# Designing a minibinder against the CP4-57 prophage regulator

The residue to notice on this target is an arginine on an exposed loop. It offers a binder two things at once: a positive charge, and a long, flat-ended side chain that other side chains can lie against. The target is the prophage CP4-57 regulatory protein from Thiothrix, or possibly one domain of it, and the binder is a 92-residue minibinder.

Target sequence: MAASTQTTPTTDRALKIGEVRGLVGLGTSRIYELEKAGQFPRRRLFGSRSVRWLQSEIMAYIQSRPAA

Starting binder: SNLSAKLEKFLDAAMDALYELQDEFDDNMSEEEFNEQLDEIFESFFSSVKAELGDVEAIKEVFREFREFFKGGDPEAAVKRFKELSAKLLNQ

The two are predicted to dock like this:
């Protein structure tokens, strides 16, 4: 809920690698390989070295996985 | 193989620690402290691999090369380089 005049999602979060790992169930080096292959949401720079992933993009990635 | 999967888990743990260190650096860590913590992460990783594979000279040489690359502070490049070196070591 919560339609607003702002374009930012009201529930989106910038996730650390540990949170991403827990949501997708993949290890860090596997996530790196997928990102390099263009098969994973791109990381975002949040400082000089800090990186994050947007929760909305991670959830979309999860939702787009083919059903077995 | 099972050994390759164990090495990957050790690398994942080291990469997780490196990402945390990057946050700490941005949060007010000196470059000197960053390099000291980076060395600790590498030493912990090396200790884990040595416990699995033993203290062989070939492994020490691979880790010496990896440590120099790891100090560049790029975890993605370090993963790629470690996988290349470990594959050569495991296929000997």
């Amino acid at each position: 809920m919560a339609a607003s005049t702002q374009t930012t999602p009201t529930t989106d979060r910038a996730l650390k690698i540990g949170e991403v790992r827990g949501l997708v169930g993949l290890g860090t080096s596997r996530i790196y390989e997928l990102e390099k292959a263009g098969q994973f949401p791109r990381r975002r720079l949040f400082g000089s070295r800090s990186v994050r992933w947007l929760q909305s993009e991670i959830m979309a990635y999860i939702q787009s996985r083919p059903a077995a | 193989s099972n050994l390759s999967a164990k090495l990957e888990k050790f690398l994942d743990a080291a990469m997780d620690a490196l990402y945390e260190l990057q946050d700490e650096f941005d949060d007010n860590m000196s470059e000197e402290e960053f390099n000291e913590q980076l060395d600790e992460i590498f030493e912990s990783f090396f200790s884990s691999v040595k416990a699995e594979l033993g203290d062989v000279e070939a492994i020490k040489e691979v880790f010496r090369e990896f440590r120099e690359f790891f100090k560049g502070g790029d975890p993605e490049a370090a993963v790629k380089r470690f996988k290349e070196l470990s594959a050569k070591l495991l296929n000997q």

That arginine is R49. In the starting model, the binder's Q22, F25, D26 and F34 all lie against it. More target arginines, R21, R43 and R52, line the same site, and the binder's helix 1 meets them with a row of acids. Helix 4 adds contacts to the target's Y32 and E33.

Take every effect on binding here as a prediction: structures and outcomes alike are computed, not measured. Whether any of these designs really binds is unknown. Each mutant is built on the incumbent, the best design so far, and a change is kept only if the mutant ranks better. Try guessing each result before reading on.

## Helix 1 at S50 and R52

The first mutant is Q22F + D23L, two neighbors on the binder's helix 1. It ranks far worse, and the incumbent stays. Q22 lay against the target's R49, while D23 hydrogen-bonded to S50 and formed a salt bridge with R52. With both replaced, the model finds no reliable placement. Leucine has no charge to offer R52, a likely part of the problem, though the pair can't be separated.

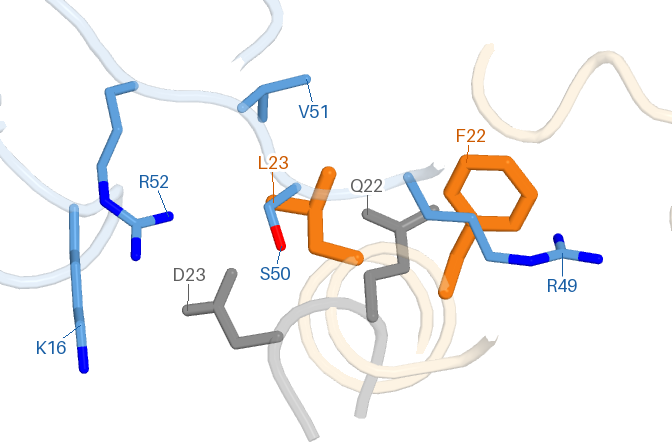
Q22F + D23L beside target residues R49, S50 and R52, with old side chains gray, new ones orange and the target blue. Each close-up shows one of several predicted models, with close polar atoms joined by dashes; the description keeps to bonds found in a majority of the models.

D23E changes the same helix 1 acid alone. Predicted affinity falls sharply, so the change is dropped. Glutamate keeps the negative charge that D23 used on R52, yet the binding pose is no longer dependable. The extra length is the plain difference, and probably what this spot tolerates poorly.

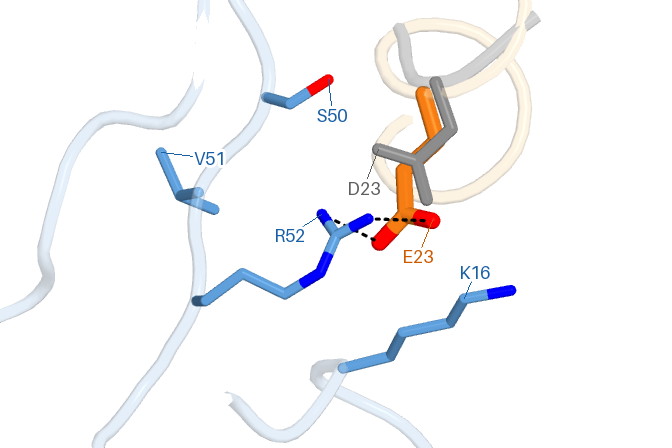
D23E beside target residues S50, V51 and R52.

## Helix 1 at G27, T28 and S29

D12N sits nearer the start of helix 1. It is expected to be a much weaker binder, and the incumbent stands. D12 packed against the target's G27 and T28 and hydrogen-bonded to S29, through both that residue's backbone and its side chain. Asparagine is nearly the same size but neutral, and the model loses its firm placement. The negative charge therefore seems to matter, even with no salt bridge here.

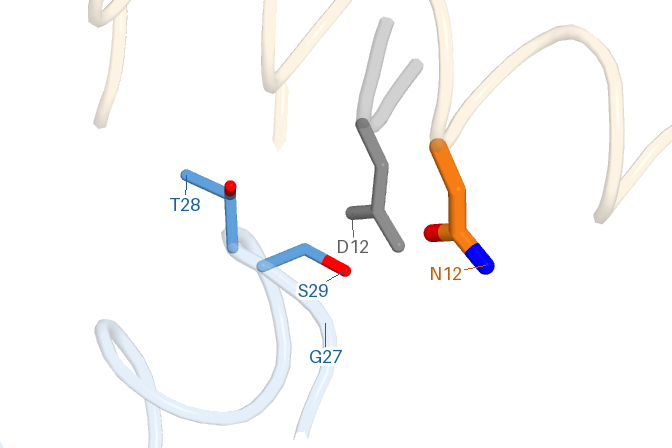
D12N beside target residues G27, T28 and S29.

## From R52 across to R43 and the S48–S50 loop

D23T + E76K joins a helix 1 change to one on helix 4. Predicted binding is far weaker, and neither change is carried forward. D23 held S50 and R52; E76 packed on Y32, hydrogen-bonded to it through its own backbone, and made a salt bridge with R43. Afterwards no trustworthy interface remains. Both changes remove a negative charge facing an arginine, which likely hurts, but their shares are unknown.

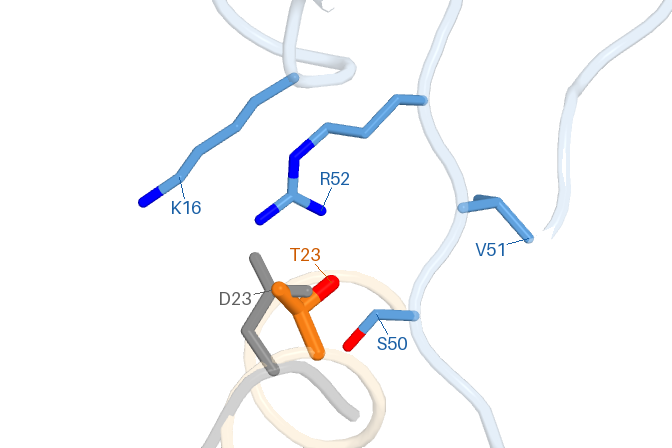
D23T, from the D23T + E76K mutant, beside target residues S50 and R52.

Y19R + D26S alters two helix 1 positions. The mutant ranks far worse than the incumbent, which is unchanged. Y19 packed on I17, T28 and V51 and hydrogen-bonded to R43. D26 hydrogen-bonded to the backbone of S48, R49 and S50, and to the side chains of S48 and S50. The model can't place this version securely. Arginine at 19 would bring positive charge toward R43, and serine at 26 gives up a negative one; either could contribute.

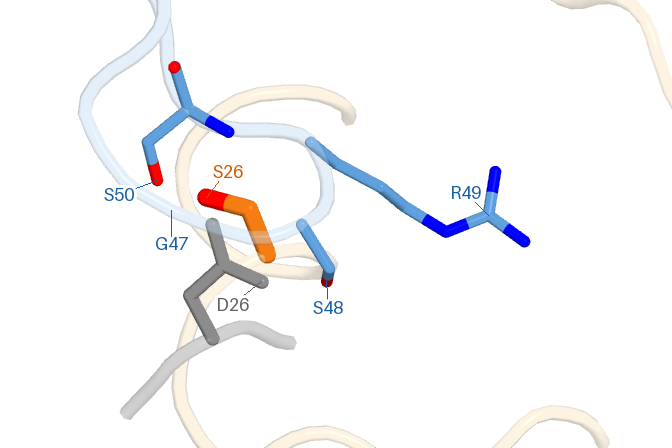
D26S, from the Y19R + D26S mutant, beside target residues S48, R49 and S50.

D12E + Q22E puts glutamate at two points on helix 1. Predicted affinity drops a long way, and the incumbent holds. D12 had its contacts at G27, T28 and S29, and Q22 lay on R49. Neither new side chain has a dependable position. A negative charge near R49 looks reasonable on paper, so the longer acid at 12 may be the trouble, though the pair leaves this open.

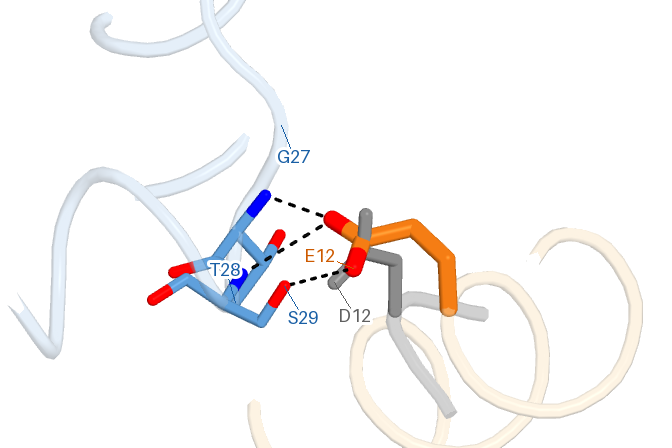
D12E, from the D12E + Q22E mutant, beside target residues G27, T28 and S29.

D26I + F34L pairs helix 1 with helix 2. It is predicted to bind far more weakly, and both changes are discarded. D26 carried the hydrogen bonds to the S48–S50 loop, and F34 packed on R49. The modeled interface becomes uncertain throughout. Isoleucine's side chain can't hydrogen-bond, a probable cost at 26; what F34L adds can't be told.

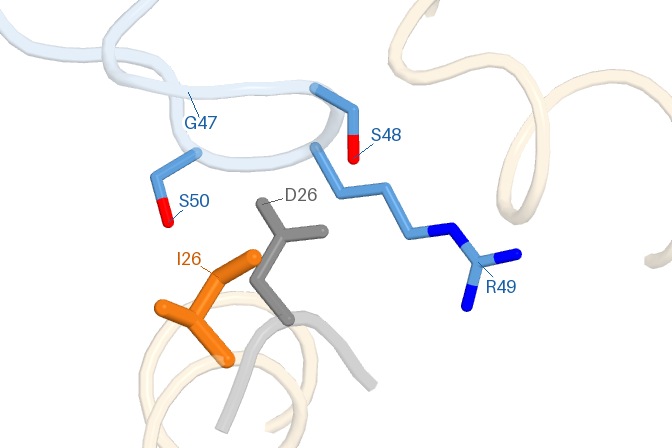
D26I, from the D26I + F34L mutant, beside target residues G47, S48, R49 and S50.

## The acids of helix 1

D23I is a single change facing S50 and R52. The mutant ranks far worse, leaving the incumbent in place. The aspartate's hydrogen bond to S50 and salt bridge with R52 have no counterpart in a greasy side chain, and the model offers no secure alternative. Lost charge and polarity are the likely reasons.

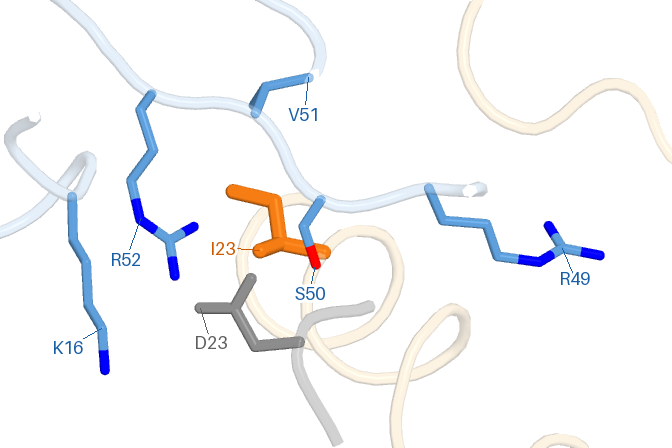
D23I beside target residues S50, V51 and R52.

D12A + D26G trims two acids, one at each end of the helix 1 contact. Predicted binding is much weaker, and the starting design remains the incumbent. D12 served S29 and its neighbors; D26 served the backbone and side chains of the S48–S50 loop. Alanine and glycine can replace none of those side-chain hydrogen bonds, which plausibly explains why no firm pose emerges. The two losses are not separable.

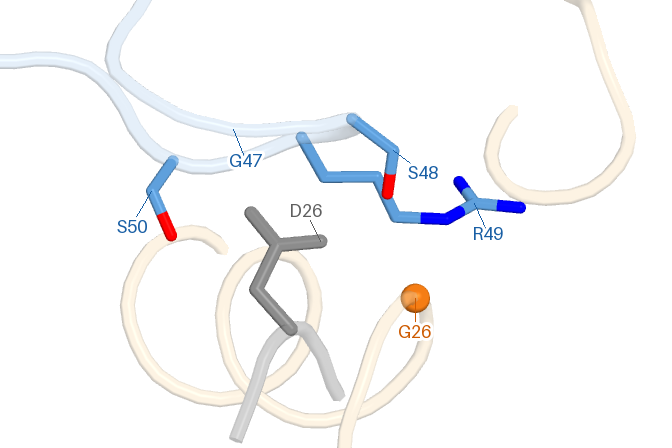
D26G, from the D12A + D26G mutant, beside target residues S48, R49 and S50.

Y19E + D26E sets glutamate at two helix 1 positions. It is expected to be a far weaker binder, so nothing carries over. Y19 had packed on I17, T28 and V51, with a hydrogen bond to R43, and D26 had gripped the loop. The model no longer settles on an interface. D26E keeps its charge, so length may matter there, but the loss of the tyrosine's ring could matter as well.

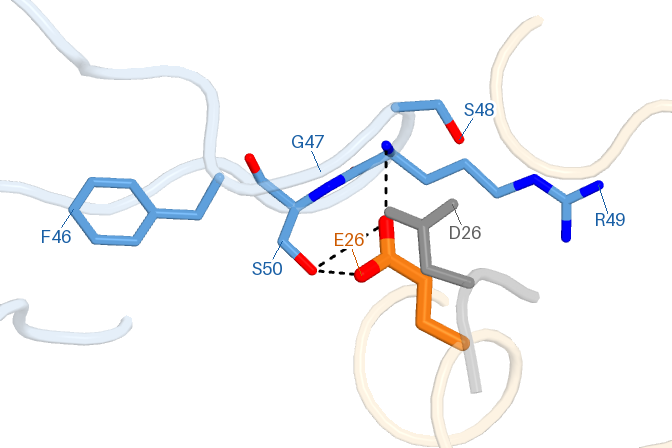
D26E, from the Y19E + D26E mutant, beside target residues S48, R49 and S50.

D23T returns without E76K. Predicted affinity falls heavily, and the incumbent keeps D23. Threonine is polar but uncharged, so it can't replace the salt bridge with R52, a likely reason the pose becomes unreliable. This change is damaging by itself, so the earlier pair's failure says little about E76K.

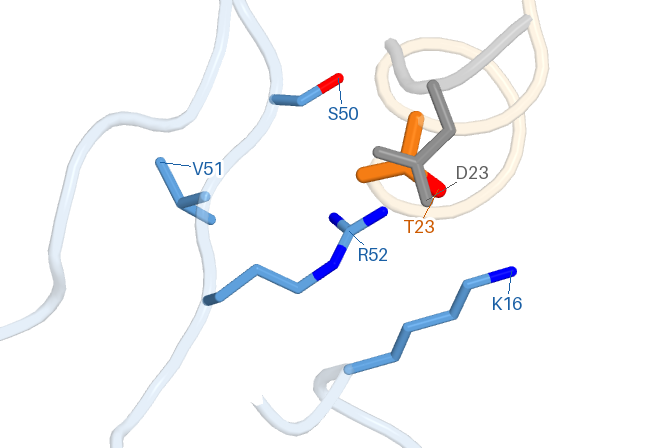
D23T on its own beside target residues S50, V51 and R52.

## Around R21, T28 and E33

D16I + K83N changes one residue on helix 1 and one on helix 4. The mutant ranks far worse, and the incumbent is kept. D16 had a salt bridge with R21 and a hydrogen bond to T28; K83 packed on E33 and paired with its charge. Now I16 packs on S29 and Y32, while N83 has no lasting contact. The binder also shifts: E8 gains a salt bridge with K36 and D12 moves to Y32, giving up G27 and S29. Losing two charge pairs probably outweighs those gains.

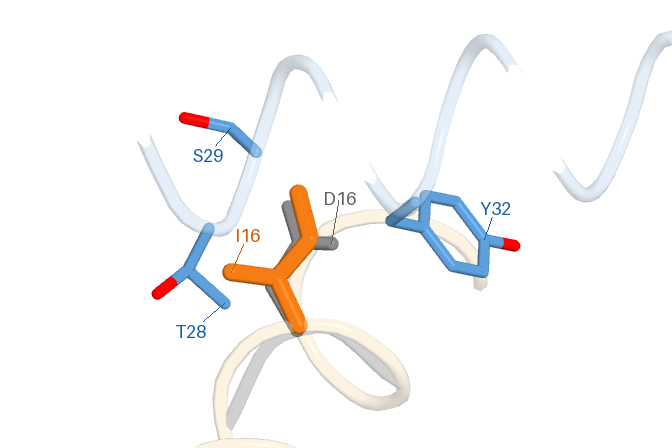
D16I, from the D16I + K83N mutant, beside target residues T28, S29 and Y32.

D12H + D16W replaces two acids on helix 1. Predicted binding is far weaker, and both acids stay. D12 had bonded to S29, and D16 to R21 and T28. No believable arrangement replaces them. Tryptophan is bulky and uncharged, a poor stand-in beside R21, but histidine at 12 may be equally to blame.

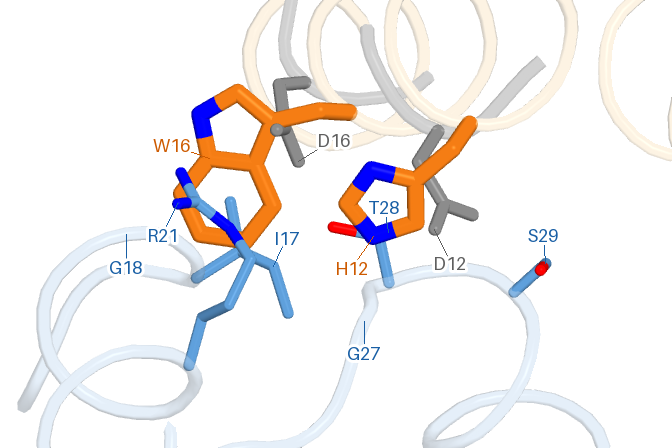
D12H + D16W beside target residues R21, G27, T28 and S29.

## Around R49, I17 and Y32

Q22N shortens a side chain on helix 1. Predicted affinity rises, and Q22N becomes part of the incumbent. Q22 packed on the target's R49, and N22 does the same. The listed contacts don't explain the gain; the most one can say is that a smaller amide seems to suit this place.

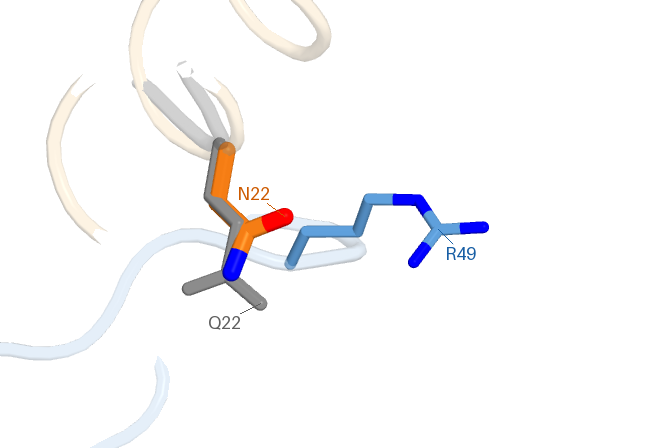
Q22N beside target residue R49.

Y19L + F34Y, on helices 1 and 2, is added to Q22N. The mutant ranks better, and both changes join the incumbent. Y19 had packed on I17, T28, V51 and W53 and hydrogen-bonded to R43; L19 packs on I17 and Y32 instead. Y34 still lies on R49, as F34 did. Elsewhere, N22's backbone gains a hydrogen bond to S50, E31 a salt bridge with R49, and P75 a contact with Y32, while M15 leaves S29 and D26 no longer packs on R49. The new charge pair at R49 may help, but credit can't be divided between the two changes.

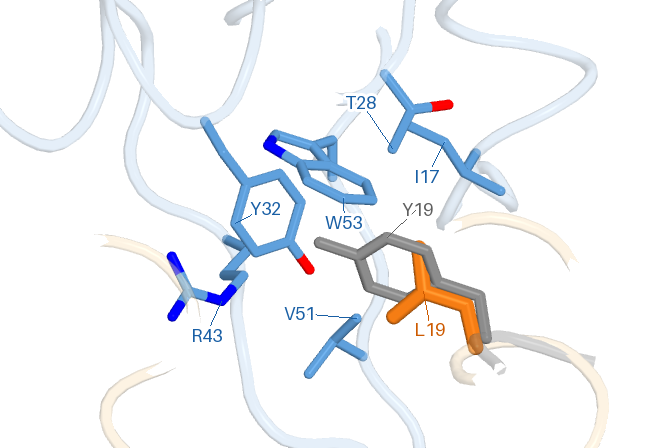
Y19L, from the Y19L + F34Y mutant, beside target residues I17, Y32, R43 and W53.

## F25, L11 and positions beyond the contact

F25Y + K71G combines a helix 1 residue with one on helix 3. Predicted affinity decreases, and the incumbent is retained. Y25 packs on R49 just as F25 did, and K71 touched nothing on the target before or after. The pose shifts, however: M15 regains S29, but L19 and P75 both lose Y32. That lost packing may account for the weaker prediction, even though E76 also moves away from the like-charged E35.

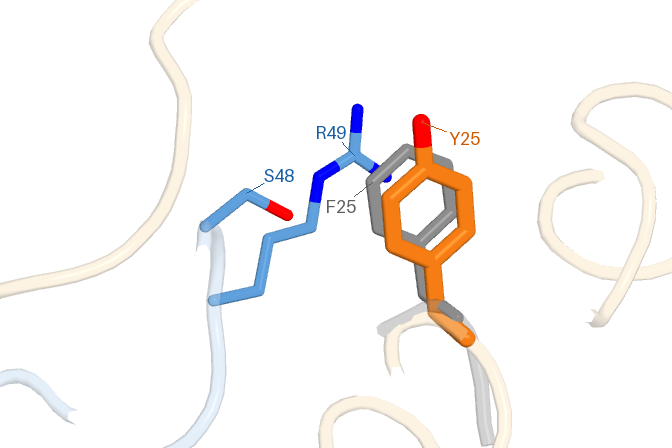
F25Y, from the F25Y + K71G mutant, beside target residues S48 and R49.

S48A alters the binder's own S48, on helix 2, not the target's loop serine of the same number. Predicted affinity is essentially unchanged, and the incumbent stays as it was. Neither serine nor alanine has a steady contact with the target, which fits the flat result.

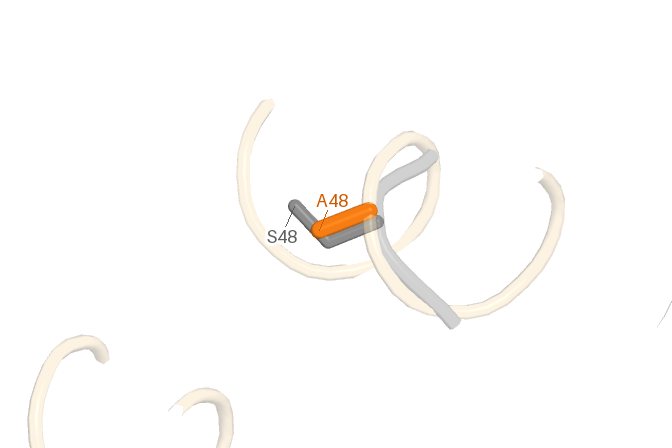
S48A on the binder, where no target residue is close enough to be drawn.

L11A shrinks a side chain on helix 1. It is expected to be a weaker binder, so L11 stays. The leucine packed on the target's S29; alanine only grazes it. D12 picks up a hydrogen bond to the backbone of T28, M15 reaches S29 and E76 packs on Y32, but L19 and P75 let go of Y32. The smaller nonpolar surface is a reasonable explanation.

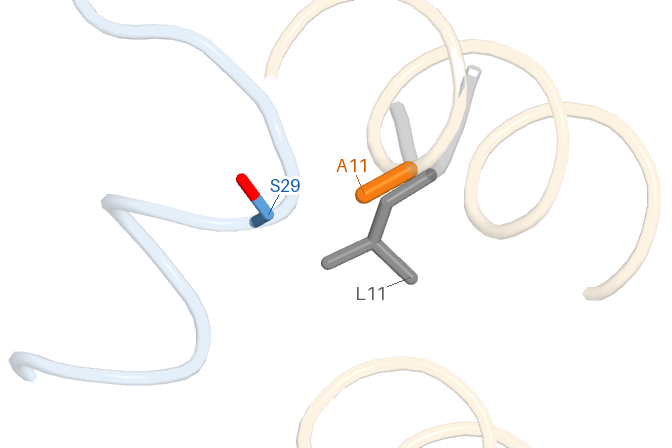
L11A beside target residue S29.

F25Y is now tried without K71G. The mutant ranks about level with the incumbent, which is not replaced. Either aromatic ring packs on R49, and the added hydroxyl brings no new contact. The earlier pair's loss therefore seems to need K71G, alone or in combination, though K71's lack of target contact leaves the cause unclear.

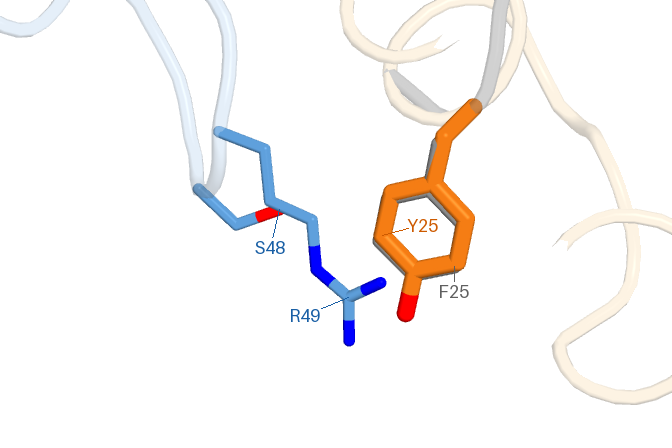
F25Y on its own beside target residues S48 and R49.

The overall best design is the start plus Q22N + Y19L + F34Y. It ranks far better than the start, and its predicted interface is confident.

Final binder: SNLSAKLEKFLDAAMDALLELNDEFDDNMSEEEYNEQLDEIFESFFSSVKAELGDVEAIKEVFREFREFFKGGDPEAAVKRFKELSAKLLNQ

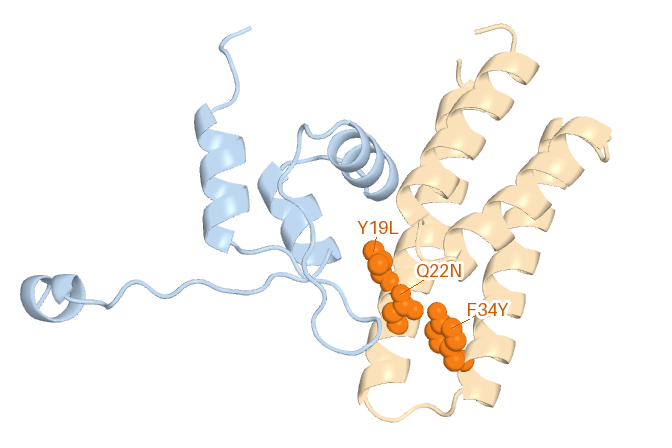
The whole final complex, with the target pale blue, the binder pale orange and the changed side chains as orange spheres.

## What this target wants from a binder

The predictions favor short acids along helix 1. D23, facing S50 and R52, is the clearest case: glutamate, threonine and isoleucine each fail alone, so both charge and length appear to count. D12, at G27 and S29, also favors aspartate, since asparagine alone is enough to spoil the model. D26, on the S48–S50 loop, and D16, at R21 and T28, look similar, but they were changed only alongside other residues, so that advice is less certain.

Around R49, the predictions favor asparagine at 22 and an aromatic at 25, where phenylalanine and tyrosine rank alike. Leucine at 19 and tyrosine at 34 do well together; which one matters more is unknown. Arginine and glutamate at 19 appeared only in failing pairs. L11 is best left large and nonpolar against S29.

On helix 4, keeping E76 near R43 and K83 near E33 is sensible charge matching, though neither was tested alone. E76 also sits close to the like-charged E35 in the final model, a possible weak point. Away from the contact, the binder's S48 tolerates alanine, while glycine at K71 is best avoided. Above all, the predictions warn against neutralizing or lengthening the aspartates that face this arginine-rich site.